Target, the PRD domain of Staphylococcus aureus GlcT: IADDNVLQVIIDSLNFISNTAMNVDSKQLVVSLTDHIIFAYKRLKQNQVISNPFVMETMQLYSDAYHIAKQVIDQLNAALDVHFPEDEIGFIALHIASNTEDLSM

Starting antibody Fv: VH: EVQLVQSGAEVKKPGSSVKVSCKASGGSFKNYNFSWVRQAPGQGLEWMGAIIPILGKANYAQKFQGRVTITADESTSTAYMELSSLRSEDTAVYYCARSDLSSPRLEYWGQGTLVTVSS VL: NFMLTQPHSVSESPGKTVTISCTRSSGSIALNPVQWYQQRPGSAPTTVIYEDDERPSGVPDRFSGSIDSSSNSASLTISGLKTEDEADYYCQSDDSTYITLVFGGGTKLTVL

A model of the two together, with the target as the first chain:
Amino acid sequence: IADDNVLQVIIDSLNFISNTAMNVDSKQLVVSLTDHIIFAYKRLKQNQVISNPFVMETMQLYSDAYHIAKQVIDQLNAALDVHFPEDEIGFIALHIASNTEDLSM
Amino acid sequence: EVQLVQSGAEVKKPGSSVKVSCKASGGSFKNYNFSWVRQAPGQGLEWMGAIIPILGKANYAQKFQGRVTITADESTSTAYMELSSLRSEDTAVYYCARSDLSSPRLEYWGQGTLVTVSS
Amino acid sequence: NFMLTQPHSVSESPGKTVTISCTRSSGSIALNPVQWYQQRPGSAPTTVIYEDDERPSGVPDRFSGSIDSSSNSASLTISGLKTEDEADYYCQSDDSTYITLVFGGGTKLTVL
């Protein structure tokens, strides 16, 4: 589904999260976020639309995860030369928050 | 192995409520969303709503707004759907189904729960 | 706030090819991922196509999905039909949130 360049960029983003967020379940994060980013990139290349109705709630409940997700999106955009929609920050933040559970609430 | 195990069949009278449970195993409960989909006899699949456990938020199909309540209990890895003011046309098999936090695909389905509404 | 319309039934002989359509009433079919589910009598649905054209592991490559933007429709194509393909088939998409889902009305496939 993804070429080696895209996979390397995803690995770099996962390493960034692991080095930046506290108490990360790295194994589960690798699984959930890798799959998400692969399909988010496919959808972006196909001009598929995304809307996240819970971005504000996510930022309020999981502000640290949200800000890490924003940095991840900036890195993905730069490395892949694309522009993920801002609503994508909310989805990446949920993946980060779910893999730091019990410590991110 | 991913498993969604639903509560058993129920027979209800019109005007009452039913609450169906869906216990999830395989993976972390907060990593997923859970939808409820019903199917009346001989009819198609009808999406009722979903719960986003990590956010504690539910989203409902307009048709069921006001009659359905979808909840989750993370400590037991269980999603619930409660349908109130039951009518005979609510007789159906009710399925729970699991999706990734950011995917519209209902990848895993429970076995279904038959709810019969009769007087 | 949209509908997905499928034919009520289709039939075809073993070994032949059938195509089941799924037309979206508003908004673009091409902008939201389409899933296809197979449901045999007495069983829960299972995915045969997701993300427009992806097959889950274990689904034969004679199942394929496609999108036609000009007709605002998705299609499920089953080639080399087998009697075990006889089932109800549902398309499904979302309102771009991945949370609010809509199913098509379903198509009964008969293999005779």

Binder residues carry HC or LC for the heavy or light chain, numbered sequentially along each; unprefixed residues are the target's. All structures and outcomes here are computed predictions, and none comes from an experiment.

HC CDR2 covers a largely hydrophobic patch formed by F54, Y62 and L94, while HC CDR3 reaches H36, F91 and H95. Acidic residues of LC CDR2 pair with K42 and R43, and LC CDR3 follows the loop from V49 to F54. Each mutant is compared with the reference, the best design so far.

## Mutant 1

In HC N31L + HC I54W + HC S103E, the original asparagine hydrogen-bonds to S98, the isoleucine meets Y62 and S98, and the serine has no stable partner. The calculation strongly disfavors this mutant. No reliable pose emerges, so contacts cannot explain why.

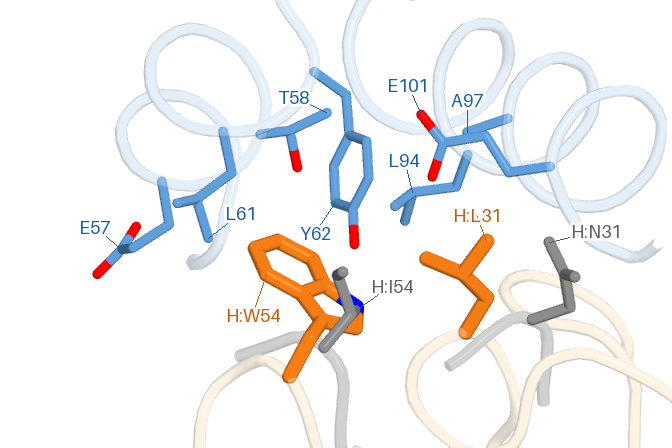
HC I54W and HC N31L near Y62 and L94, with the old binder overlaid on the new pose (old side chains gray, new orange, target blue). These views use one predicted model apiece and draw its polar contacts as dashes; the text counts only contacts that most of the models share.

## Mutant 2

HC I54Y + HC S102E + LC Y98M changes that same isoleucine, a serine bonded to H36 and H95, and a tyrosine contacting R43, I50 and F91. It is heavily disfavored. The pose is again uncertain; crowding by an aromatic ring at HC 54 is one possible cause.

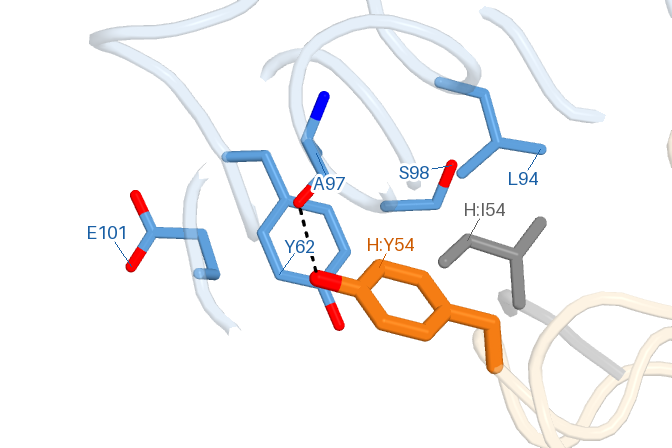
HC I54Y beside Y62, L94 and S98.

## Mutant 3

HC I52L + LC D52N + LC Y98S alters contacts with F54, Q48 (faint) and R43, respectively. The calculation is indifferent. Leucine adds L94 and asparagine bonds to Q46 and Q48, perhaps offsetting the tyrosine's lost contacts.

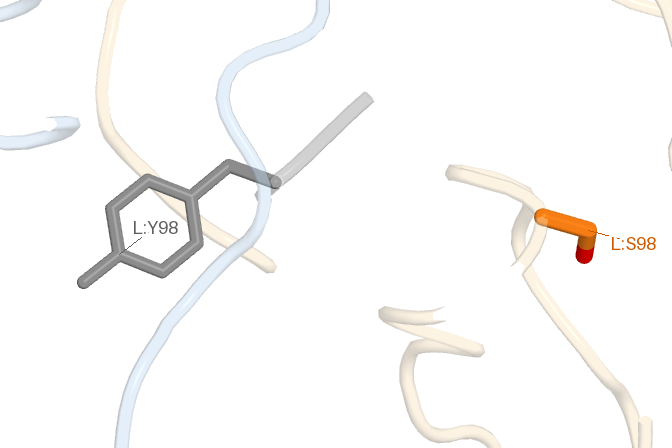
LC Y98S, with the old binder overlaid on the new pose and no target residue close enough to draw.

## Mutant 4

Before HC S28N + HC K30H + LC P33Y, the serine is unengaged, the lysine skims Y62, S98 and E101, and the proline grazes R43 and Q48. The set is disfavored. Histidine bonds to E101 and tyrosine reaches F39, but the pose shifts, and lost HC CDR3 contacts with L94, H95 and H36 may be the cost.

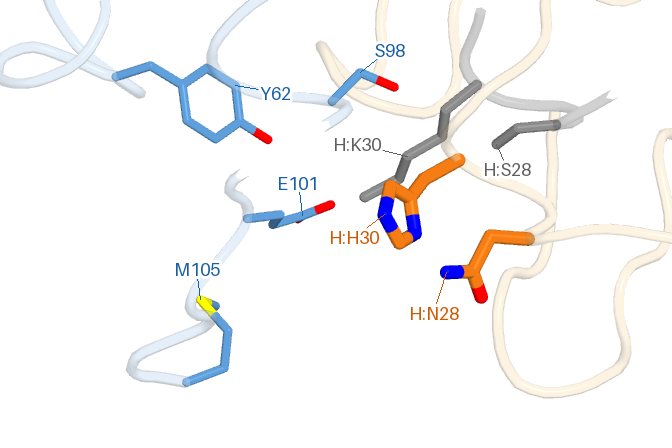
HC K30H and HC S28N near Y62, S98 and E101.

## Mutant 5

HC K57Y + HC L101V + LC P33Q replaces a lysine against F54 and E57, a leucine against L94 and H95, and the same proline. The calculation disfavors it. Those contacts persist and tyrosine adds a bond to E57, leaving the result unexplained.

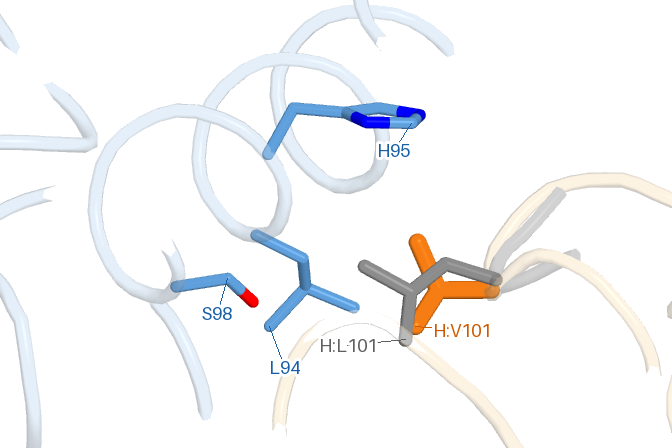
HC L101V beside L94, H95 and S98.

## Mutant 6

HC N31K + HC I52L + LC D52N revisits the neighbors of S98, F54 and Q48. This combination is disfavored. Lysine bonds to Q28 and N99, but LC Y98 loses R43 and HC D100 approaches D35, where like charges may repel.

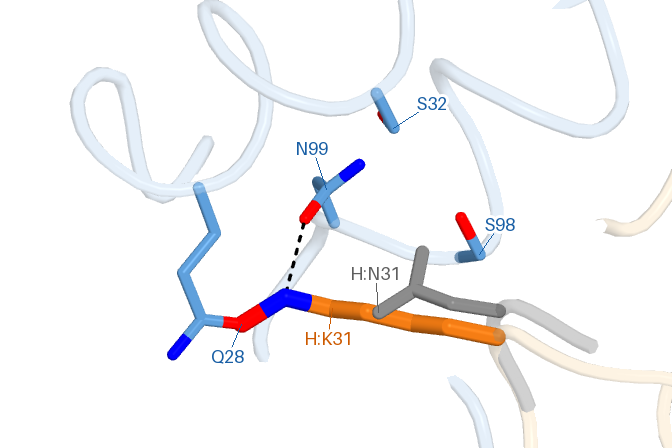
HC N31K among Q28, S98 and N99.

## Mutant 7

In HC L101I + LC L31K + LC D94Q, the first leucine touches L94 and H95, the second brushes N47 through V49, and the aspartate lacks a steady partner. The calculation favors this mutant, which becomes the reference.

Isoleucine keeps both contacts, glutamine just reaches I50, and LC K31 bonds to the backbones of N47 and V49. Securing this exposed loop edge plausibly helps, though no replacement is tested alone.

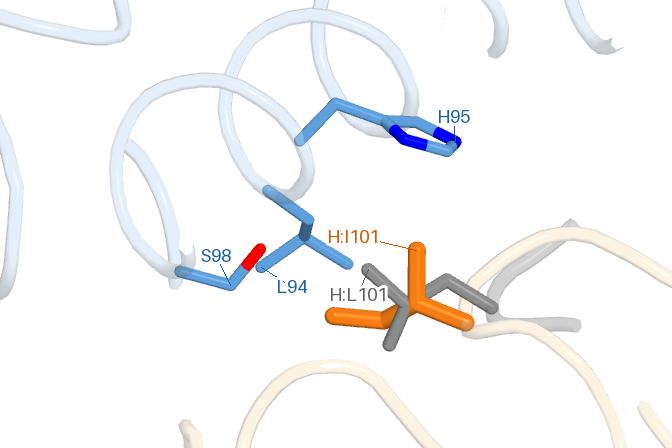
HC L101I beside L94, H95 and S98.

## Mutant 8

LC K31R + LC Q94L + LC I99K exchanges the new lysine and glutamine, plus an isoleucine touching F54. It is slightly disfavored. Arginine retains the loop bonds, leucine meets I50, and LC K99 lies against S51 and P53. Losing hydrophobic cover on F54 may contribute.

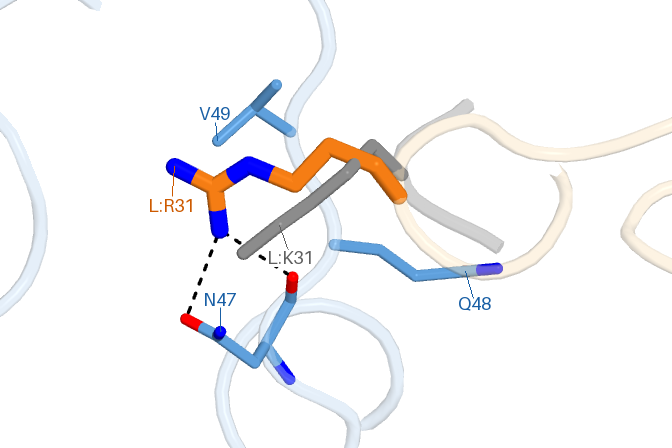
LC K31R alongside N47, Q48 and V49.

## Mutant 9

HC I54V + LC Q94E + LC Y98L changes the isoleucine against Y62 and S98 and two residues now grazing I50 and S51. Slightly favored, it is carried forward as the reference.

Valine keeps the backbone bond to Y62 and adds A97, glutamate bonds to the side chain and backbone of S51, and leucine is unengaged. A snugger fit or the new bonds could explain the gain.

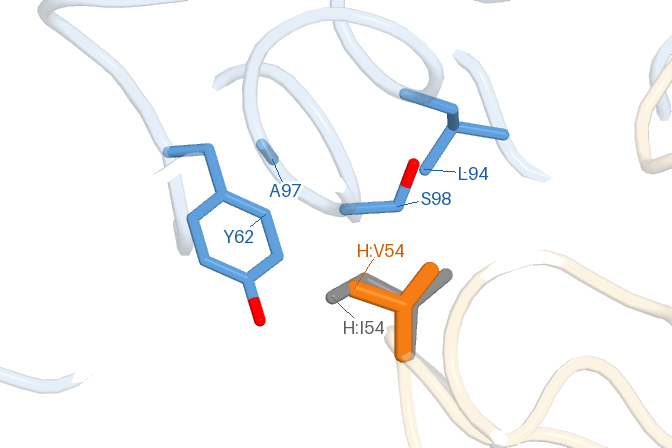
HC I54V beside Y62, A97 and S98.

## Mutant 10

HC K57I + HC N59M + LC Y50M replaces a lysine on F54 and E57, an asparagine skimming F54, and a tyrosine on F39. The calculation shows no preference. HC M59 sits more fully on F54, but weakened LC contacts with N47 and S51 may cancel any benefit.

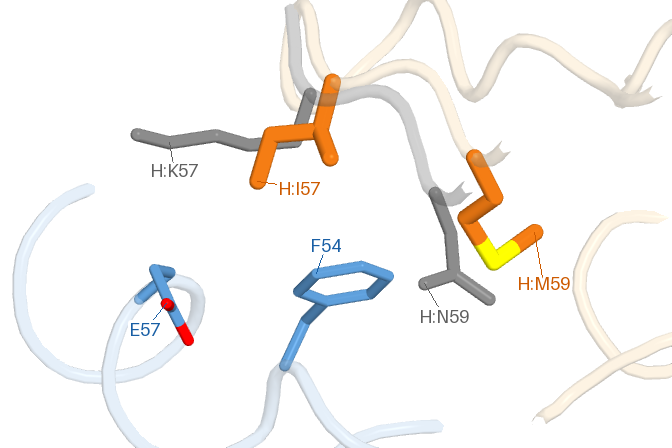
HC K57I and HC N59M near F54 and E57.

## Mutant 11

HC N59Y + HC S102Y + LC S96T alters that asparagine, the serine bridging H36 and H95, and a serine brushing V49 and S51. It is neither favored nor disfavored. HC Y102 trades the histidines for N52, P53 and L94 while keeping F91, an arrangement that may compensate.

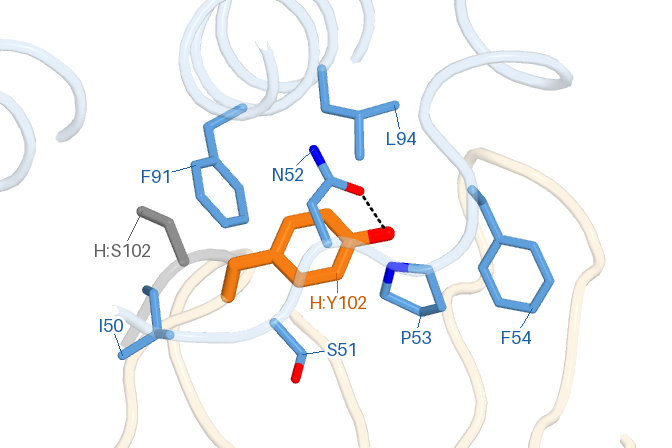
HC S102Y among N52, P53, F91 and L94.

## Mutant 12

Before HC N31H + LC D53E + LC I99W, asparagine bonds to S98 and N99, aspartate pairs with K42, and isoleucine touches S51 and P53. The calculation rates it level with the reference. Despite added bonds to Q28 and S51, the replacements seem to do much the same jobs.

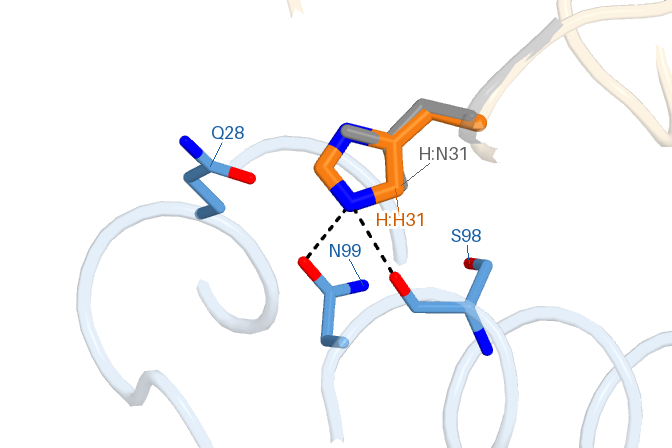
HC N31H beside Q28, S98 and N99.

## Mutant 13

HC V54L + HC S102D + LC K31Y changes the valine on Y62, A97 and S98, the histidine-bridging serine, and the lysine bonded to N47 and V49. It is strongly disfavored. Leucine loses A97 and S98, and tyrosine loses the N47 bond. Aspartate keeps both histidine bonds, but burying its charge beside F91 may be costly.

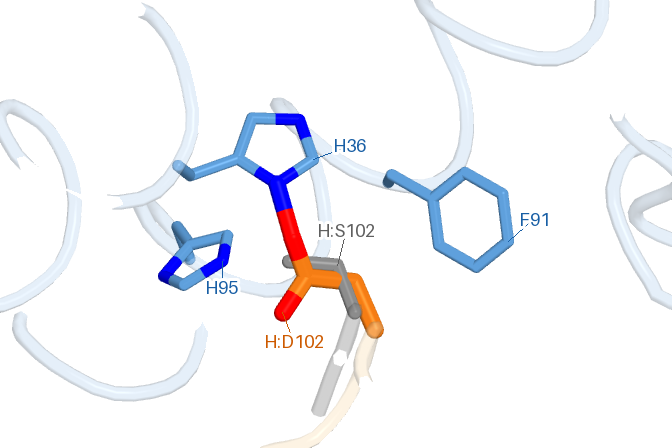
HC S102D among H36, F91 and H95.

## Mutant 14

In HC K57M + LC E94Q + LC I99H, the outgoing lysine touches F54 and E57, glutamate bonds to S51, and isoleucine meets S51 and P53. The calculation favors the mutant, making it the reference.

Methionine keeps lysine's partners, glutamine holds the S51 backbone, and histidine bonds to S51 while resting on P53. Neutral side chains may make these contacts with a smaller penalty for shedding water.

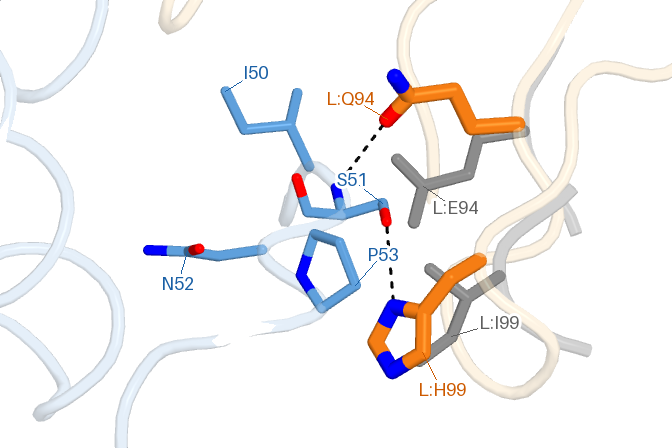
LC E94Q and LC I99H along I50, S51 and P53.

## Mutant 15

HC L55Y + LC P33Q + LC Q94L replaces a leucine nestled among F54, T58, Y62 and L94, the proline now on Q48 and I50, and the glutamine holding S51. The calculation sharply disfavors it. Tyrosine bonds to F54 and T58 but leaves Y62, and LC L94 loses the S51 bond. A poorer fit in either region could be responsible.

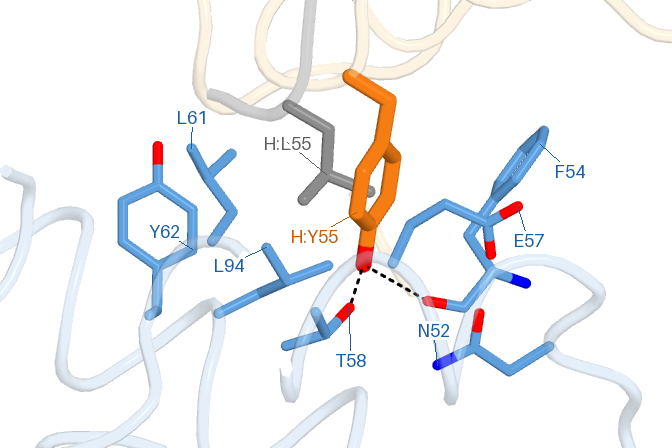
HC L55Y among F54, T58, Y62 and L94.

## Mutant 16

HC D100K + LC K31F + LC P33S changes the aspartate near D35, the lysine on V49, and the same proline. The calculated outcome is essentially unchanged. HC K100 forms a salt bridge with D35 and phenylalanine preserves the V49 backbone bond, but lost HC CDR1 contacts with S98 and T100 may offset the new charge pair.

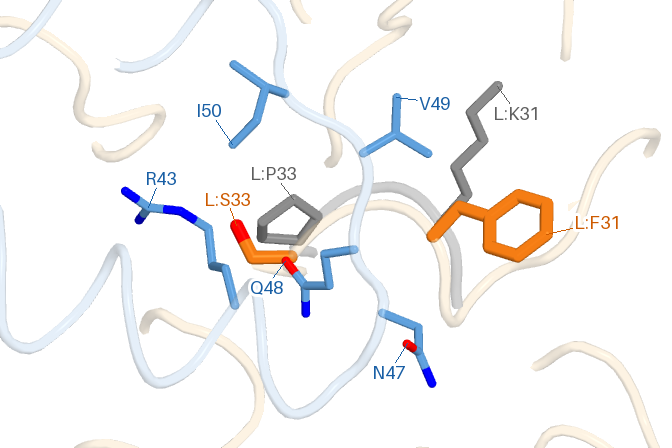
LC K31F and LC P33S near Q48, V49 and I50.

## Mutant 17

Before HC K30R + HC N31K + LC A30G, lysine contacts S98 and T100, asparagine bonds to S98 and N99, and alanine's backbone bonds to Q48. Neither mutant nor reference is favored. Arginine finds Y62, the new lysine bonds to Q28 and N99, and glycine keeps Q48, suggesting an even exchange.

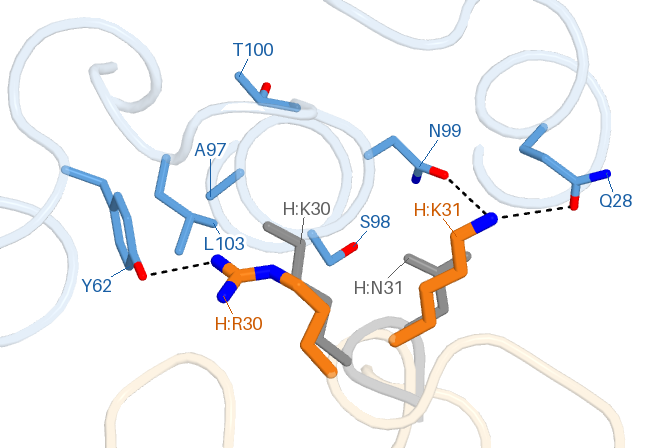
HC K30R and HC N31K near Q28, Y62, S98 and N99.

## Mutant 18

HC A58W + LC K31E + LC H99W replaces an alanine grazing F54, the lysine on V49, and the histidine bonded to S51. The calculation disfavors it. HC W58 finds no partner, and LC W99 rests on P53 and F54. Both LC positions give up their loop hydrogen bonds, a likely cost.

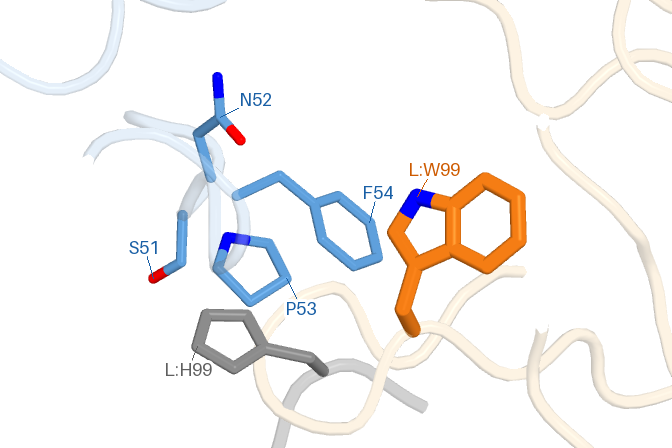
LC H99W alongside S51, P53 and F54.

## Mutant 19

HC K30T + HC L55W + HC S102N changes the lysine at S98 and T100, the leucine in the hydrophobic patch, and the histidine-bridging serine. It is strongly disfavored. Threonine disengages, tryptophan loses F54 and T58, and asparagine loses H95. HC V54 also drops its Y62 bond, suggesting that the large ring displaces its loop.

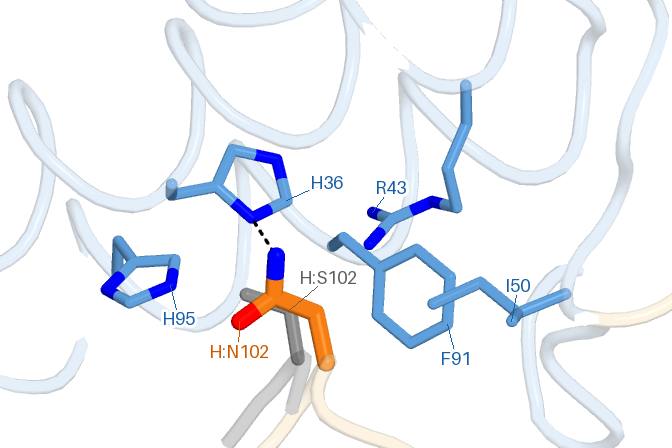
HC S102N among H36, F91 and H95.

## The resulting design

Mutant 14 is the overall best, strongly favored over the start and with a confidently predicted interface: VH: EVQLVQSGAEVKKPGSSVKVSCKASGGSFKNYNFSWVRQAPGQGLEWMGAIIPVLGMANYAQKFQGRVTITADESTSTAYMELSSLRSEDTAVYYCARSDISSPRLEYWGQGTLVTVSS VL: NFMLTQPHSVSESPGKTVTISCTRSSGSIAKNPVQWYQQRPGSAPTTVIYEDDERPSGVPDRFSGSIDSSSNSASLTISGLKTEDEADYYCQSQDSTLHTLVFGGGTKLTVL

It carries HC I54V + HC K57M + HC L101I + LC L31K + LC D94Q + LC Y98L + LC I99H.

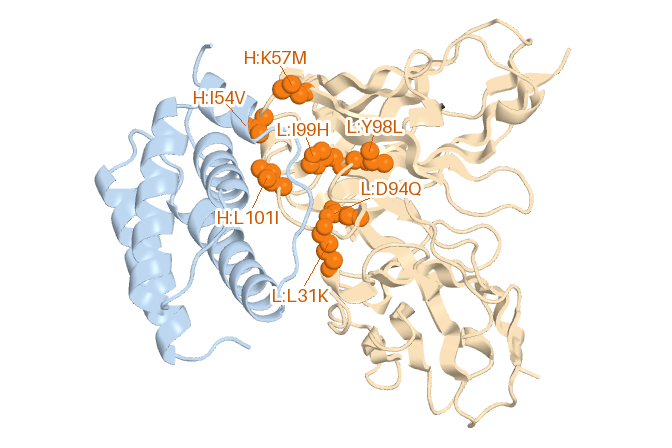
The final complex, with the target pale blue, the binder pale orange and side chains that differ from the start as orange spheres.

## What the target wants

Because replacements come in groups, preferences at single positions are inferences. The predictions favor aliphatic side chains over F54, Y62 and L94: valine at HC 54, leucine at HC 55, methionine at HC 57 and isoleucine at HC 101. A small hydroxyl at HC 102 suits H36 and H95, although tyrosine appears tolerated through other contacts.

Along the V49 to P53 loop, they favor hydrogen bonds from the backbone of LC 31, glutamine at LC 94 and histidine at LC 99. Acidic LC E51, LC D53 and LC E54 remain the partners of K42 and R43, while HC 31 can accommodate several polar residues.

The calculation disfavors combinations with aromatics at HC 54 or HC 55, leucine at HC 54 or LC 94, acids or asparagine at HC 102, glutamate at LC 31, or tyrosine or glutamine at LC 33. Above all, it favors keeping HC 54 and HC 55 compact, since every strongly disfavored mutant enlarges one of them.